A tryptophan, with its broad aromatic ring, stands out among the helices and loops of this site. It belongs to the target, an XRE family transcriptional regulator from Polyangium, or possibly one domain of it.

Target sequence: MSEHDQDHDKTPDSLPPVLSTEQADRVRRALAPVVASRGLWQMADAIGYAPMYVQAFLRGQLACTLHFATCVAHALDVDLDALVRGGGP

Starting antibody Fv: VH: QVQLVQSGAEVKKPGASVKVSCKGSGYTYRELIYHWVRQAPGQRLEWIGEIFFDYSVAKYNQKFKGRVTLTVDISASTAYMELSSLRSEDTAVYYCARAPLRSSPRRFKEIWGQGTLVTVSS VL: DVVMTQSPLSLPVTPGEPASISCRSSQSLLDFDGPNSPNWYLQKPGQSPQLLIYGAFYRASGVPDRFSGSGSGTDFTLKISRVEAEDVGVYYCMQYLDEPKTFGQGTKVEIK

Computed backbone of the complex, before any changes:
């Protein structure tokens, strides 16, 4: 059992934090060329998400959770804040 | 081992509605997707729709537009499919299936329910 | 809708022999650097479908390595390198590049 993802068990109104559509688009724009060059399988493995999920995200079919963006940032070896905010150096 | 348990067989008249439940064993905050598929006797599998469990965002096969509703109850670890305005051609076994959104490619799997026979007859 | 066409529709097999099932899509399933689908499912007699292959090539967890997927564009193949008696049932391909997700007609594999 161990729902160690959260301190509280069975929180029906608790959903994973999602980024804004603009932030999600920035993550998508950063990830798409790397997937195209290095391969979907390799990048999905590095991100820790199913290839089908990564494809659906890149096609704009899914919102971007904070956890997913964090995993993308890690796989790309970039700062999460820079990834989701886009403009900032 | 996680198992999906669907509600029991149903007999309905044309024009009625049916709501099929699909319960996972145990509770989790994992990102999940539930798919609903049906199989009429002797026919191929047919996709009804899918719902991203944690987001309650559903997508539907337009063939069922306006007649199908997919919902979830996160606290009960249960997904639901409601089909309204039933017709005799809706007689089928209805399956739910679940896949994790967070999974390494090599560990990816889908878990299927046992199926629910819905019979629509006068 | 994308039409998935399987052949053969019936495939009698002898245990120990290879088997091959074809699936053709009415439009390309390419996405990014390769196809995003089809998935391949086996429905054993009296059972729910089970996932064998997803994303055209990738074995789902727990699926024996005698199953493999190949293909590109519109033409895809599921191969069973050495058929076993437990492999009987109906095999379906499914595409999920475009909505609605659609299945092939099924290929019934049975022991000769």
């Amino acid at each position: 059992m161990s729902e160690h993802d959260q301190d509280h068990d069975k929180t029906p109104d608790s959903l994973p934090p999602v980024l804004s559509t603009e932030q999600a688009d920035r993550v998508r724009r950063a990830l798409a060329p790397v997937v195209a060059s290095r391969g979907l399988w390799q990048m999905a493995d590095a991100i820790g998400y199913a290839p089908m999920y990564v494809q659906a995200f890149l096609r704009g079919q899914l919102a971007c959770t904070l956890h997913f963006a964090t995993c993308v940032a890690h796989a790309l070896d970039v700062d999460l804040d820079a990834l989701v905010r886009g403009g900032g150096p | 081992q996680v198992q999906l348990v669907q509600s029991g067989a149903e007999v309905k008249k044309p024009g009625a509605s049916v709501k099929v439940s699909c319960k996972g064993s145990g509770y989790t905050y994992r990102e999940l997707i539930y798919h609903w598929v049906r199989q009429a006797p002797g026919q191929r599998l047919e996709w009804i729709g899918e719902i991203f469990f944690d987001y309650s965002v559903a997508k539907y096969n337009q063939k069922f537009k306006g007649r199908v509703t997919l919902t979830v109850d996160i606290s009960a670890s249960t997904a639901y499919m409601e089909l309204s305005s039933l017709r005799s051609e809706d007689t089928a076994v209805y399956y739910c299936a679940r896949a994790p959104l967070r999974s390494s490619p090599r560990r990816f799997k889908e878990i299927w329910g046992q199926g629910t026979l819905v019979t629509v007859s006068s | 809708d994308v039409v998935m066409t399987q052949s053969p529709l019936s495939l009698p097999v002898t245990p120990g022999e290879p088997a091959s099932i074809s699936c053709r899509s009415s439009q390309s399933l390419l996405d990014f650097d390769g196809p995003n689908s089809p998935n391949w499912y086996l429905q054993k007699p009296g059972q729910s479908p089970q996932l064998l292959i997803y994303g055209a090539f990738y074995r789902a967890s727990g699926v024996p390595d005698r199953f493999s997927g190949s293909g590109s564009g519109t033409d895809f193949t599921l191969k069973i390198s050495r058929v076993e008696a437990e492999d009987v049932g109906v095999y379906y391909c499914m595409q999920y590049l475009d909505e609605p997700k659609t299945f092939g007609q099924g290929t019934k594999v049975e022991i000769k």

Nothing here is measured: all structures and binding effects are a model's predictions. Binder residues are marked VH or VL and numbered sequentially along each chain. Each design is built on the template, the best sequence so far, and compared with it.

## Design 1

What do VH p.Phe52Asp (CDR-H2) and VL p.Asn36Asp (CDR-L1), p.Tyr54Pro (framework) and p.Leu97Phe (CDR-L3) do together?

Prediction: They underperform the starting Fv in silico and are dropped. Neither sequence has a reliable placement on the target, so contacts cannot explain the difference.

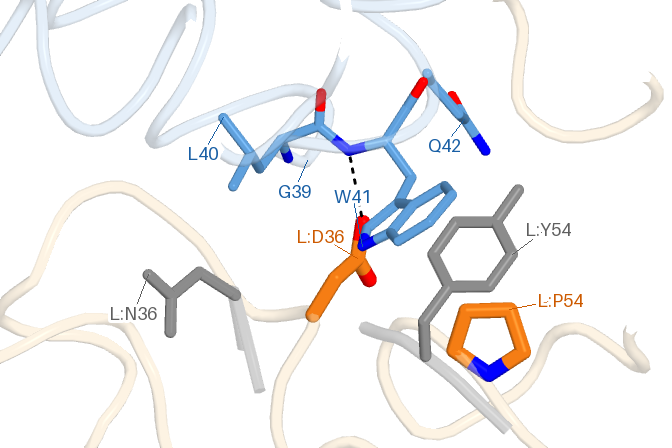
VL p.Asn36Asp and p.Tyr54Pro near target Leu40 and Trp41 (blue), with the old binder (gray side chains) laid onto the new pose (orange side chains). Dashes in these pictures mark polar contacts in a single prediction; a bond that most other predictions lack is treated as absent in the text.

## Design 2

Does adding a hydroxyl to CDR-H3 through VH p.Phe108Tyr matter?

Prediction: This design is more likely to bind, by the model, and becomes the template. A credible complex now emerges, with VH Tyr108 against target Ala50 and Met52. Tyrosine keeps the ring and adds a polar tip, which may suit a partly exposed position, although no hydrogen bond to the target appears.

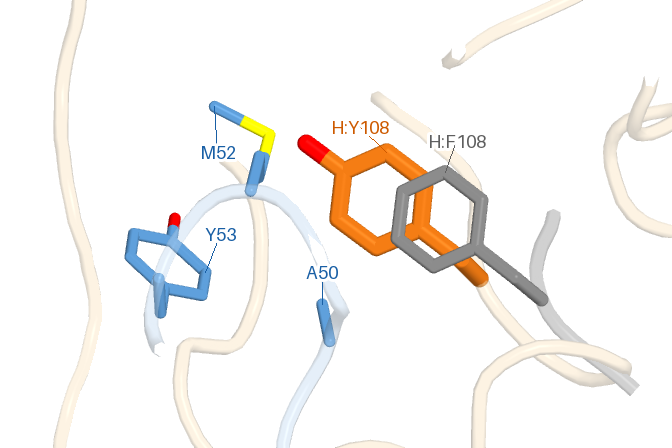
VH p.Phe108Tyr with target Ala50, Met52 and Tyr53.

## Design 3

What follows from VH p.Pro105Tyr, in the same loop?

Prediction: It underperforms the template by a wide margin in silico. VH Pro105 nestles among target Trp41, Ala44, Asp45 and Pro51, whereas the tyrosine variant cannot be placed reliably. The spot probably favors a compact ring that also restrains the backbone.

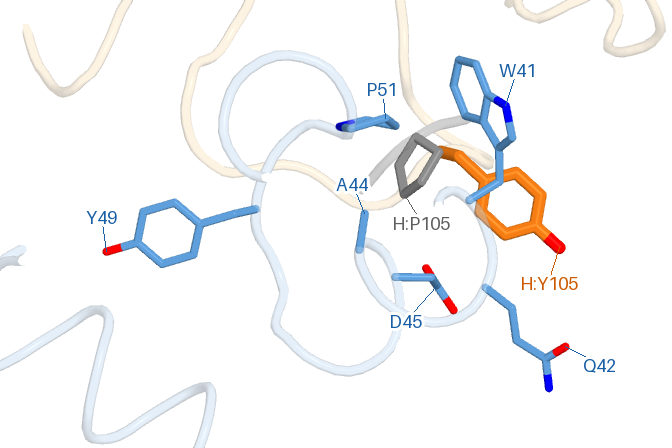
VH p.Pro105Tyr among target Trp41, Ala44, Asp45 and Pro51.

## Design 4

How does VH p.Arg106Pro fare, one position along?

Prediction: By the model, it is less likely to bind. VH Arg106 lies against target Trp41 and forms a salt bridge with target Asp45. Proline offers neither the reach nor the charge, and the complex becomes uncertain.

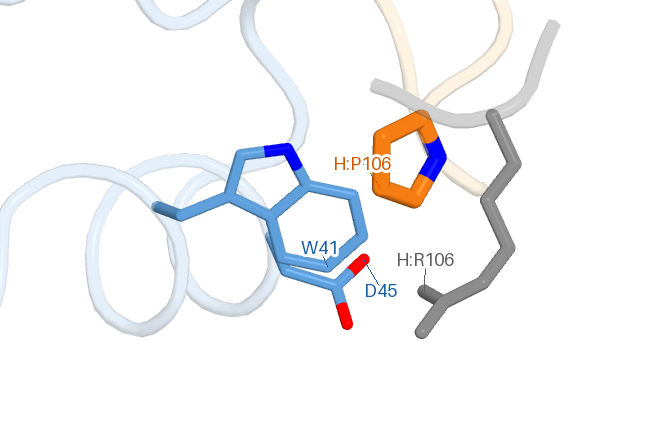
VH p.Arg106Pro, laid onto the earlier design's pose, beside target Trp41 and Asp45.

## Design 5

What happens when VL p.Asp31Leu makes CDR-L1 more hydrophobic?

Prediction: The design underperforms in silico. VL Asp31 makes a salt bridge with target Arg59, which the similarly shaped but uncharged leucine cannot form. That loss may be why no dependable pose remains.

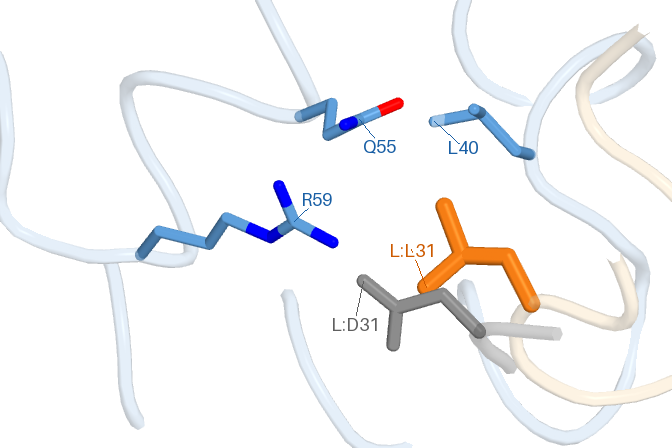
VL p.Asp31Leu with target Leu40, Gln55 and Arg59.

## Design 6

What about VH p.Arg102His in CDR-H3 together with VL p.Asp31Thr?

Prediction: The pair is far less likely to bind, by the model. VH Arg102 rests on target Tyr49 and His67 and hydrogen-bonds to the latter. Histidine is shorter, while threonine lacks the charge that paired with target Arg59. The complex is no longer well defined, and either substitution could be responsible.

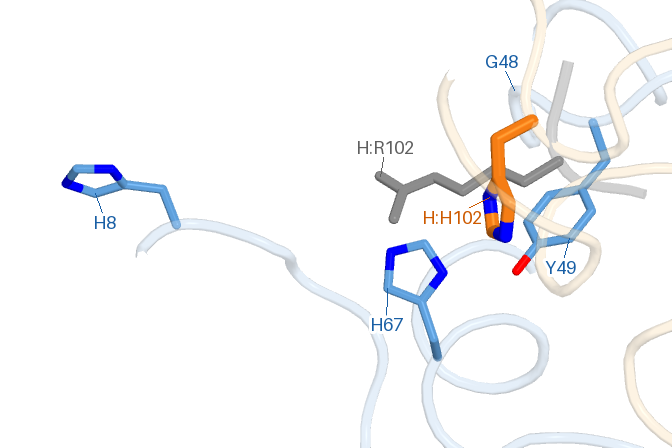
VH p.Arg102His near target Tyr49 and His67.

## Design 7

What if VH p.Arg102Thr and p.Ser104Arg shift an arginine along CDR-H3?

Prediction: This underperforms badly in silico. The long side chain serving target Tyr49 and His67 is gone, and a bulky one replaces VH Ser104, which only grazes target Asp45 and Gly48. No convincing pose results despite the unchanged net charge, suggesting that the arginine's location matters.

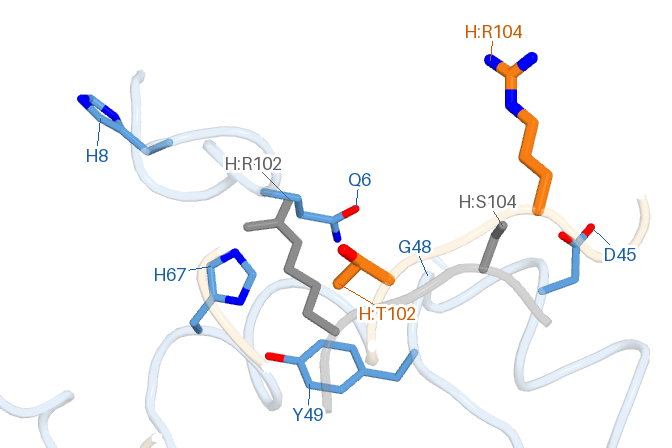
VH p.Arg102Thr and p.Ser104Arg with target Asp45, Gly48, Tyr49 and His67.

## Design 8

How do two new charges, VH p.Ile33Lys in CDR-H1 and VL p.Leu97Glu, affect the template?

Prediction: The model makes this design less likely to bind. In the template, VH Ile33 has no lasting target contact, and the VL Leu97 backbone hydrogen-bonds to target Arg59. Glutamate could in principle pair with that arginine, but the variant's placement is too uncertain to reveal a cause.

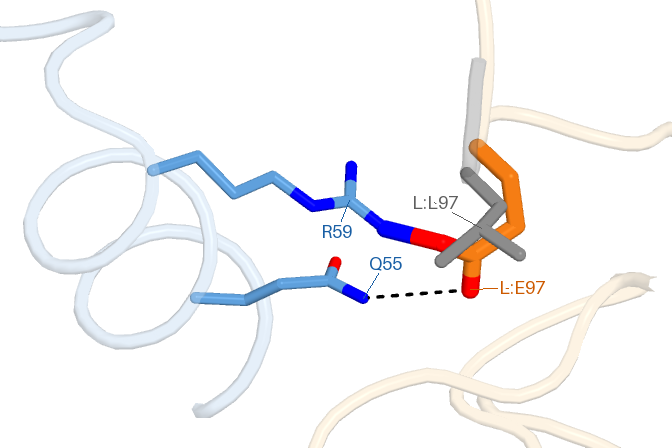
VL p.Leu97Glu beside target Gln55 and Arg59.

## Design 9

What comes of VH p.Tyr55Met in CDR-H2 with VL p.Phe32Tyr in CDR-L1?

Prediction: The design performs about the same in silico, so the template stays. VH Tyr55 leans on target Pro16 and Thr65, while methionine merely brushes target Leu15 and Thr65. VL Phe32 meets target Val35, Ala36 and Leu58, of which tyrosine keeps only Leu58. VH Tyr29 also leaves target Asp9. These packing contacts seem dispensable.

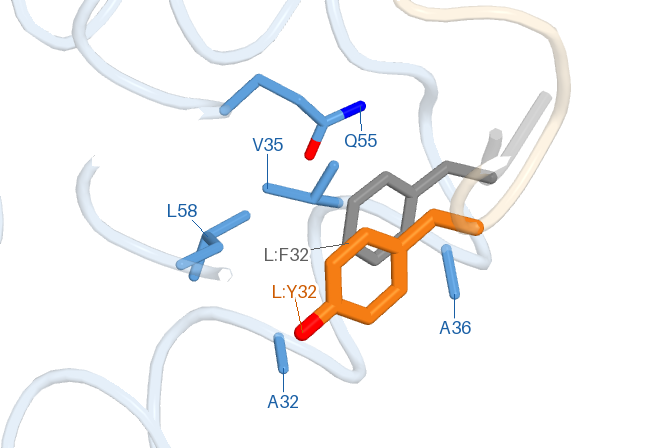
VL p.Phe32Tyr with target Val35, Ala36 and Leu58.

## Design 10

What do two tyrosines, VH p.Glu31Tyr in CDR-H1 and VH p.Arg102Tyr, bring?

Prediction: The result is much less likely to bind, by the model. VH Glu31 touches and hydrogen-bonds to target Tyr49, which VH Arg102 also contacts, along with target His67. With rings replacing both flexible, charged side chains, no trustworthy complex forms, perhaps through crowding or lost hydrogen bonds.

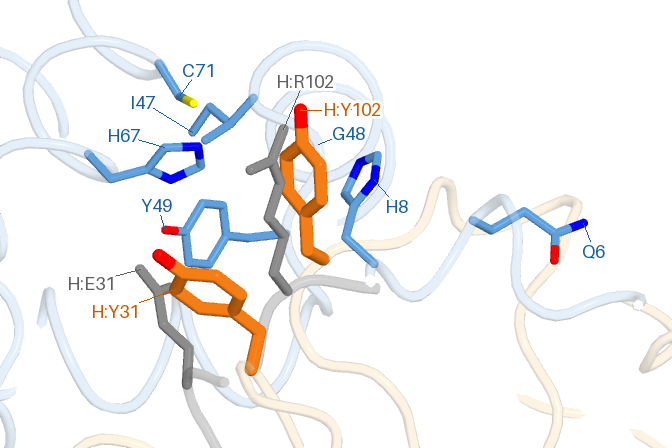
VH p.Glu31Tyr and p.Arg102Tyr around target Tyr49 and His67.

## Design 11

And two serines, VH p.Pro105Ser and VL p.Asp31Ser?

Prediction: They underperform in silico. The proline ring beside target Trp41 and the charge facing target Arg59 both disappear, and the pose is unresolved. Since tyrosine also fares poorly at VH 105, proline's shape may count for more than small size, though the substitutions cannot be separated here.

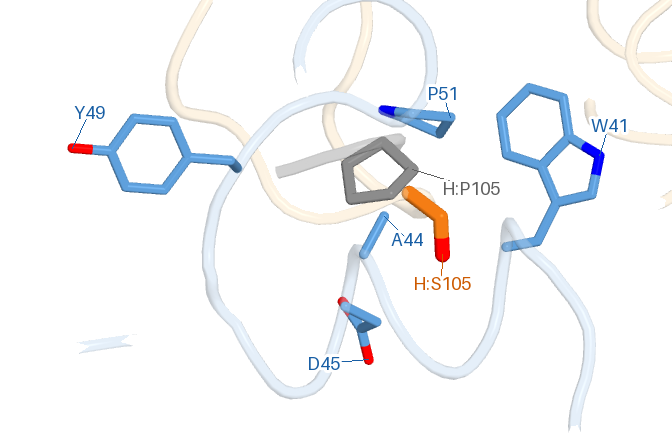
VH p.Pro105Ser among target Trp41, Ala44, Asp45 and Pro51.

## Design 12

What is the effect of removing a side chain with VH p.Arg106Gly?

Prediction: Binding is less likely, by the model. Glycine has no side chain to offer target Trp41 or Asp45, and the Fv finds no settled position. Flexible glycine and rigid proline both fall short, which points to the missing arginine more than to loop stiffness.

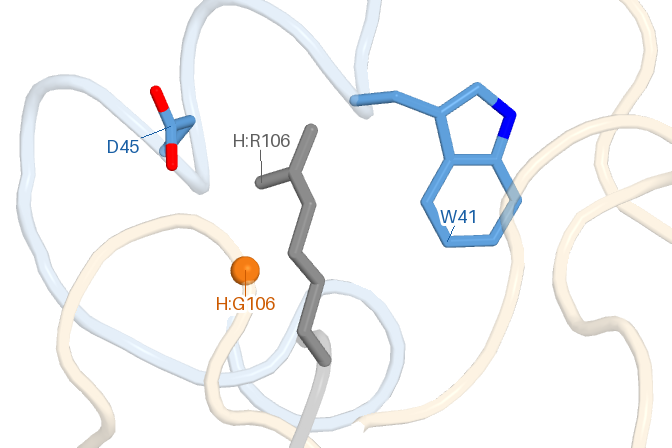
VH p.Arg106Gly beside target Trp41 and Asp45.

## Design 13

How does CDR-H2 respond to VH p.Tyr55Gln and p.Ser56Arg?

Prediction: This design far outperforms the template in silico, and both substitutions are carried forward. VH Gln55 gives up tyrosine's contact with target Pro16, keeps Thr65 and adds Leu62 and Ala63. It also hydrogen-bonds to target Tyr53 and the Ala63 backbone. VH Arg56 reaches target Leu15, where serine had no stable contact, while VH Glu31 loses its hydrogen bond to target Tyr49. An amide that both donates and accepts hydrogen bonds plausibly suits this patch, but the gain belongs to the pair.

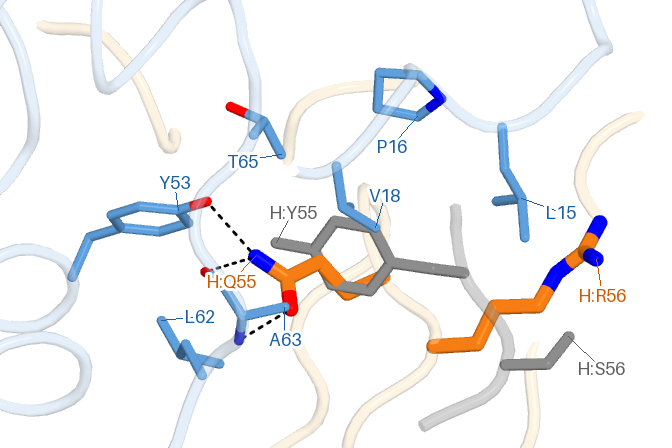
VH p.Tyr55Gln and p.Ser56Arg with target Leu15, Tyr53, Leu62, Ala63 and Thr65.

## Design 14

What results from VH p.Tyr29Gln, p.Gln55Leu, p.Arg102Leu and p.Ser103Gln, spread over all three VH loops?

Prediction: The combination underperforms in silico. VH Leu55 sits against target Pro16, Leu62 and Thr65, and VH Leu102 against target Tyr49 and His67, but neither keeps its predecessor's hydrogen bonding. VH 29 stays out of steady contact, VH 103 retains its backbone bond to target Gly48, and VL Asn36 gains contact with target Trp41. Packing apparently does not make up for the lost polar bonds.

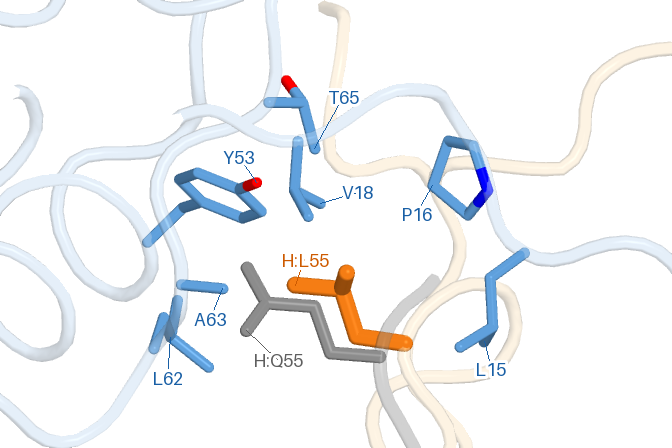
VH p.Gln55Leu with target Pro16, Tyr53, Leu62, Ala63 and Thr65.

## Design 15

What about VH p.Ser103Val with VL p.Pro35Asp and p.Ser37Phe (CDR-L1) and VL p.Tyr58Arg (CDR-L2)?

Prediction: The design is more likely to bind, by the model, and all four substitutions enter the template. VH Val103 keeps the backbone-to-backbone hydrogen bond with target Gly48 and adds one with Ala50, perhaps because valine favors an extended chain. VL 35 loses a faint touch on target Trp41, VL 37 gains one on target Leu40, and VL Arg58 lies on target Trp41 as tyrosine did. VH Glu31 regains its bond to target Tyr49. No single substitution can be credited.

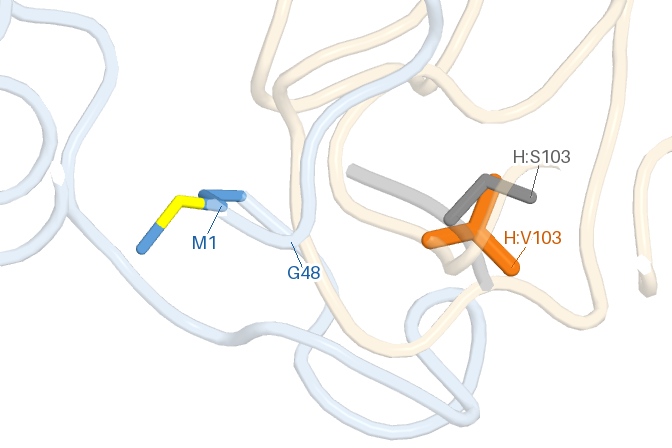
VH p.Ser103Val near target Met1 and Gly48.

## Design 16

What do VH p.Phe52Trp and, in CDR-L3, VL p.Tyr96Leu change?

Prediction: They underperform heavily in silico. VH Trp52 keeps phenylalanine's contacts with target Tyr53, Ala56 and Leu62 and adds Met52, while VL 96 newly skims target Arg59. Lapsed contacts return for VH Tyr108 (target Ala50 and Met52) and VL Asp31 (target Arg59). However, VH Arg30 loses target Thr11 and Pro12, and VH Val57 loses target Leu62. The larger ring may displace neighboring loops, but these mixed changes do not fully explain the drop.

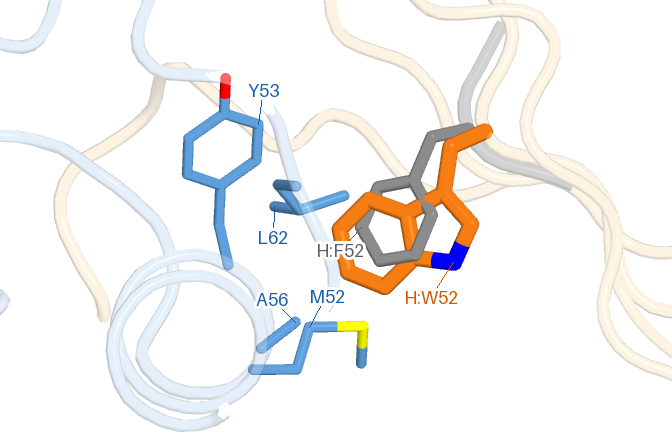
VH p.Phe52Trp against target Met52, Tyr53, Ala56 and Leu62.

## Design 17

How do VH p.Ile33Val and p.Gln55Val fare with VL p.Arg58Tyr and p.Leu97Asp?

Prediction: By the model, this design is far less likely to bind. VH Val33 hardly reaches target Met52, on which isoleucine rests. VH Val55 loses glutamine's hydrogen bonds and only grazes target Tyr53 and Thr65. VL Tyr58 stays on target Trp41, and VL Asp97 turns a faint contact with target Arg59 into a salt bridge and a backbone hydrogen bond.

Elsewhere, VL Asp31 also pairs with target Arg59, VH Asp54 bonds to target Tyr53, and VH Phe52 trades target Ala56 for Met52. The VH Glu31 bond to target Tyr49 and the VH Arg106 bridge to target Asp45 break. The gains seem not to offset the VH losses.

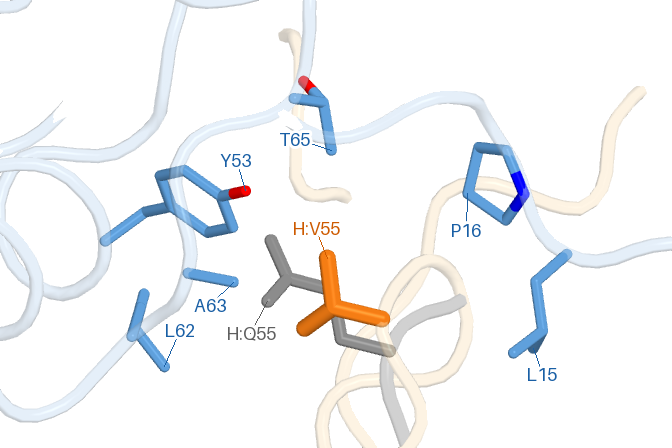
VH p.Gln55Val with target Tyr53, Leu62, Ala63 and Thr65.

## Which design leads overall?

Design 15 does, far outperforming the start in silico. It carries VH p.Tyr55Gln, p.Ser56Arg, p.Ser103Val and p.Phe108Tyr, with VL p.Pro35Asp, p.Ser37Phe and p.Tyr58Arg.

Final sequence: VH: QVQLVQSGAEVKKPGASVKVSCKGSGYTYRELIYHWVRQAPGQRLEWIGEIFFDQRVAKYNQKFKGRVTLTVDISASTAYMELSSLRSEDTAVYYCARAPLRVSPRRYKEIWGQGTLVTVSS VL: DVVMTQSPLSLPVTPGEPASISCRSSQSLLDFDGDNFPNWYLQKPGQSPQLLIYGAFRRASGVPDRFSGSGSGTDFTLKISRVEAEDVGVYYCMQYLDEPKTFGQGTKVEIK

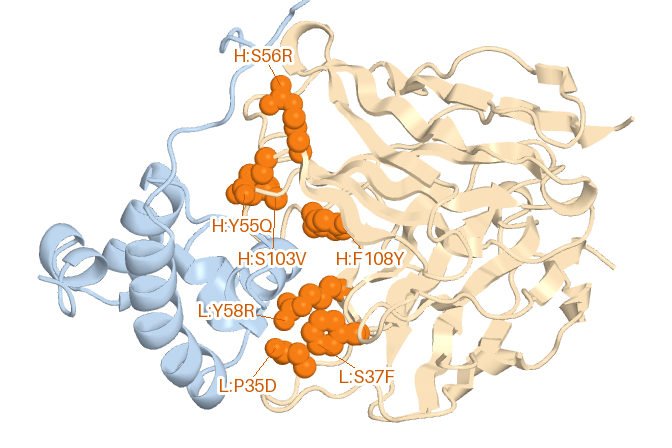
The whole final complex, with the target pale blue, the binder pale orange and side chains that differ from the start as orange spheres.

## What does this target want from a binder?

The predictions favor an interface led by VH. In CDR-H3, VH Leu101 and Val103 pair their backbones with the target's Gly48 to Ala50 stretch. Nearby belong an arginine at VH 102 for target Tyr49 and His67, a proline at VH 105 against target Trp41, and a positive charge at VH 106 for target Asp45. VL Tyr54 and Arg58 also cover that tryptophan. Tyrosine is preferred to phenylalanine at VH 108, although its contacts do not persist in the final complex.

In CDR-H2, the favored set is VH Phe52 on target Tyr53, Ala56 and Leu62, a hydrogen-bonding glutamine at VH 55, and VH Arg56, which ends up paired with target Asp13. In CDR-H1, VH Tyr27 and Arg30 hold the target's N-terminal loop, VH Glu31 bonds to target Tyr49, and hydrophobic VH Ile33 covers target Met52.

The predictions argue against replacing VH Pro105 or Arg106, or putting leucine at VL 31. Combined substitutions also caution against losing VH Arg102, enlarging VH Phe52, exchanging VH Gln55 for an aliphatic residue, or gaining salt bridges to target Arg59 at the expense of VH contacts.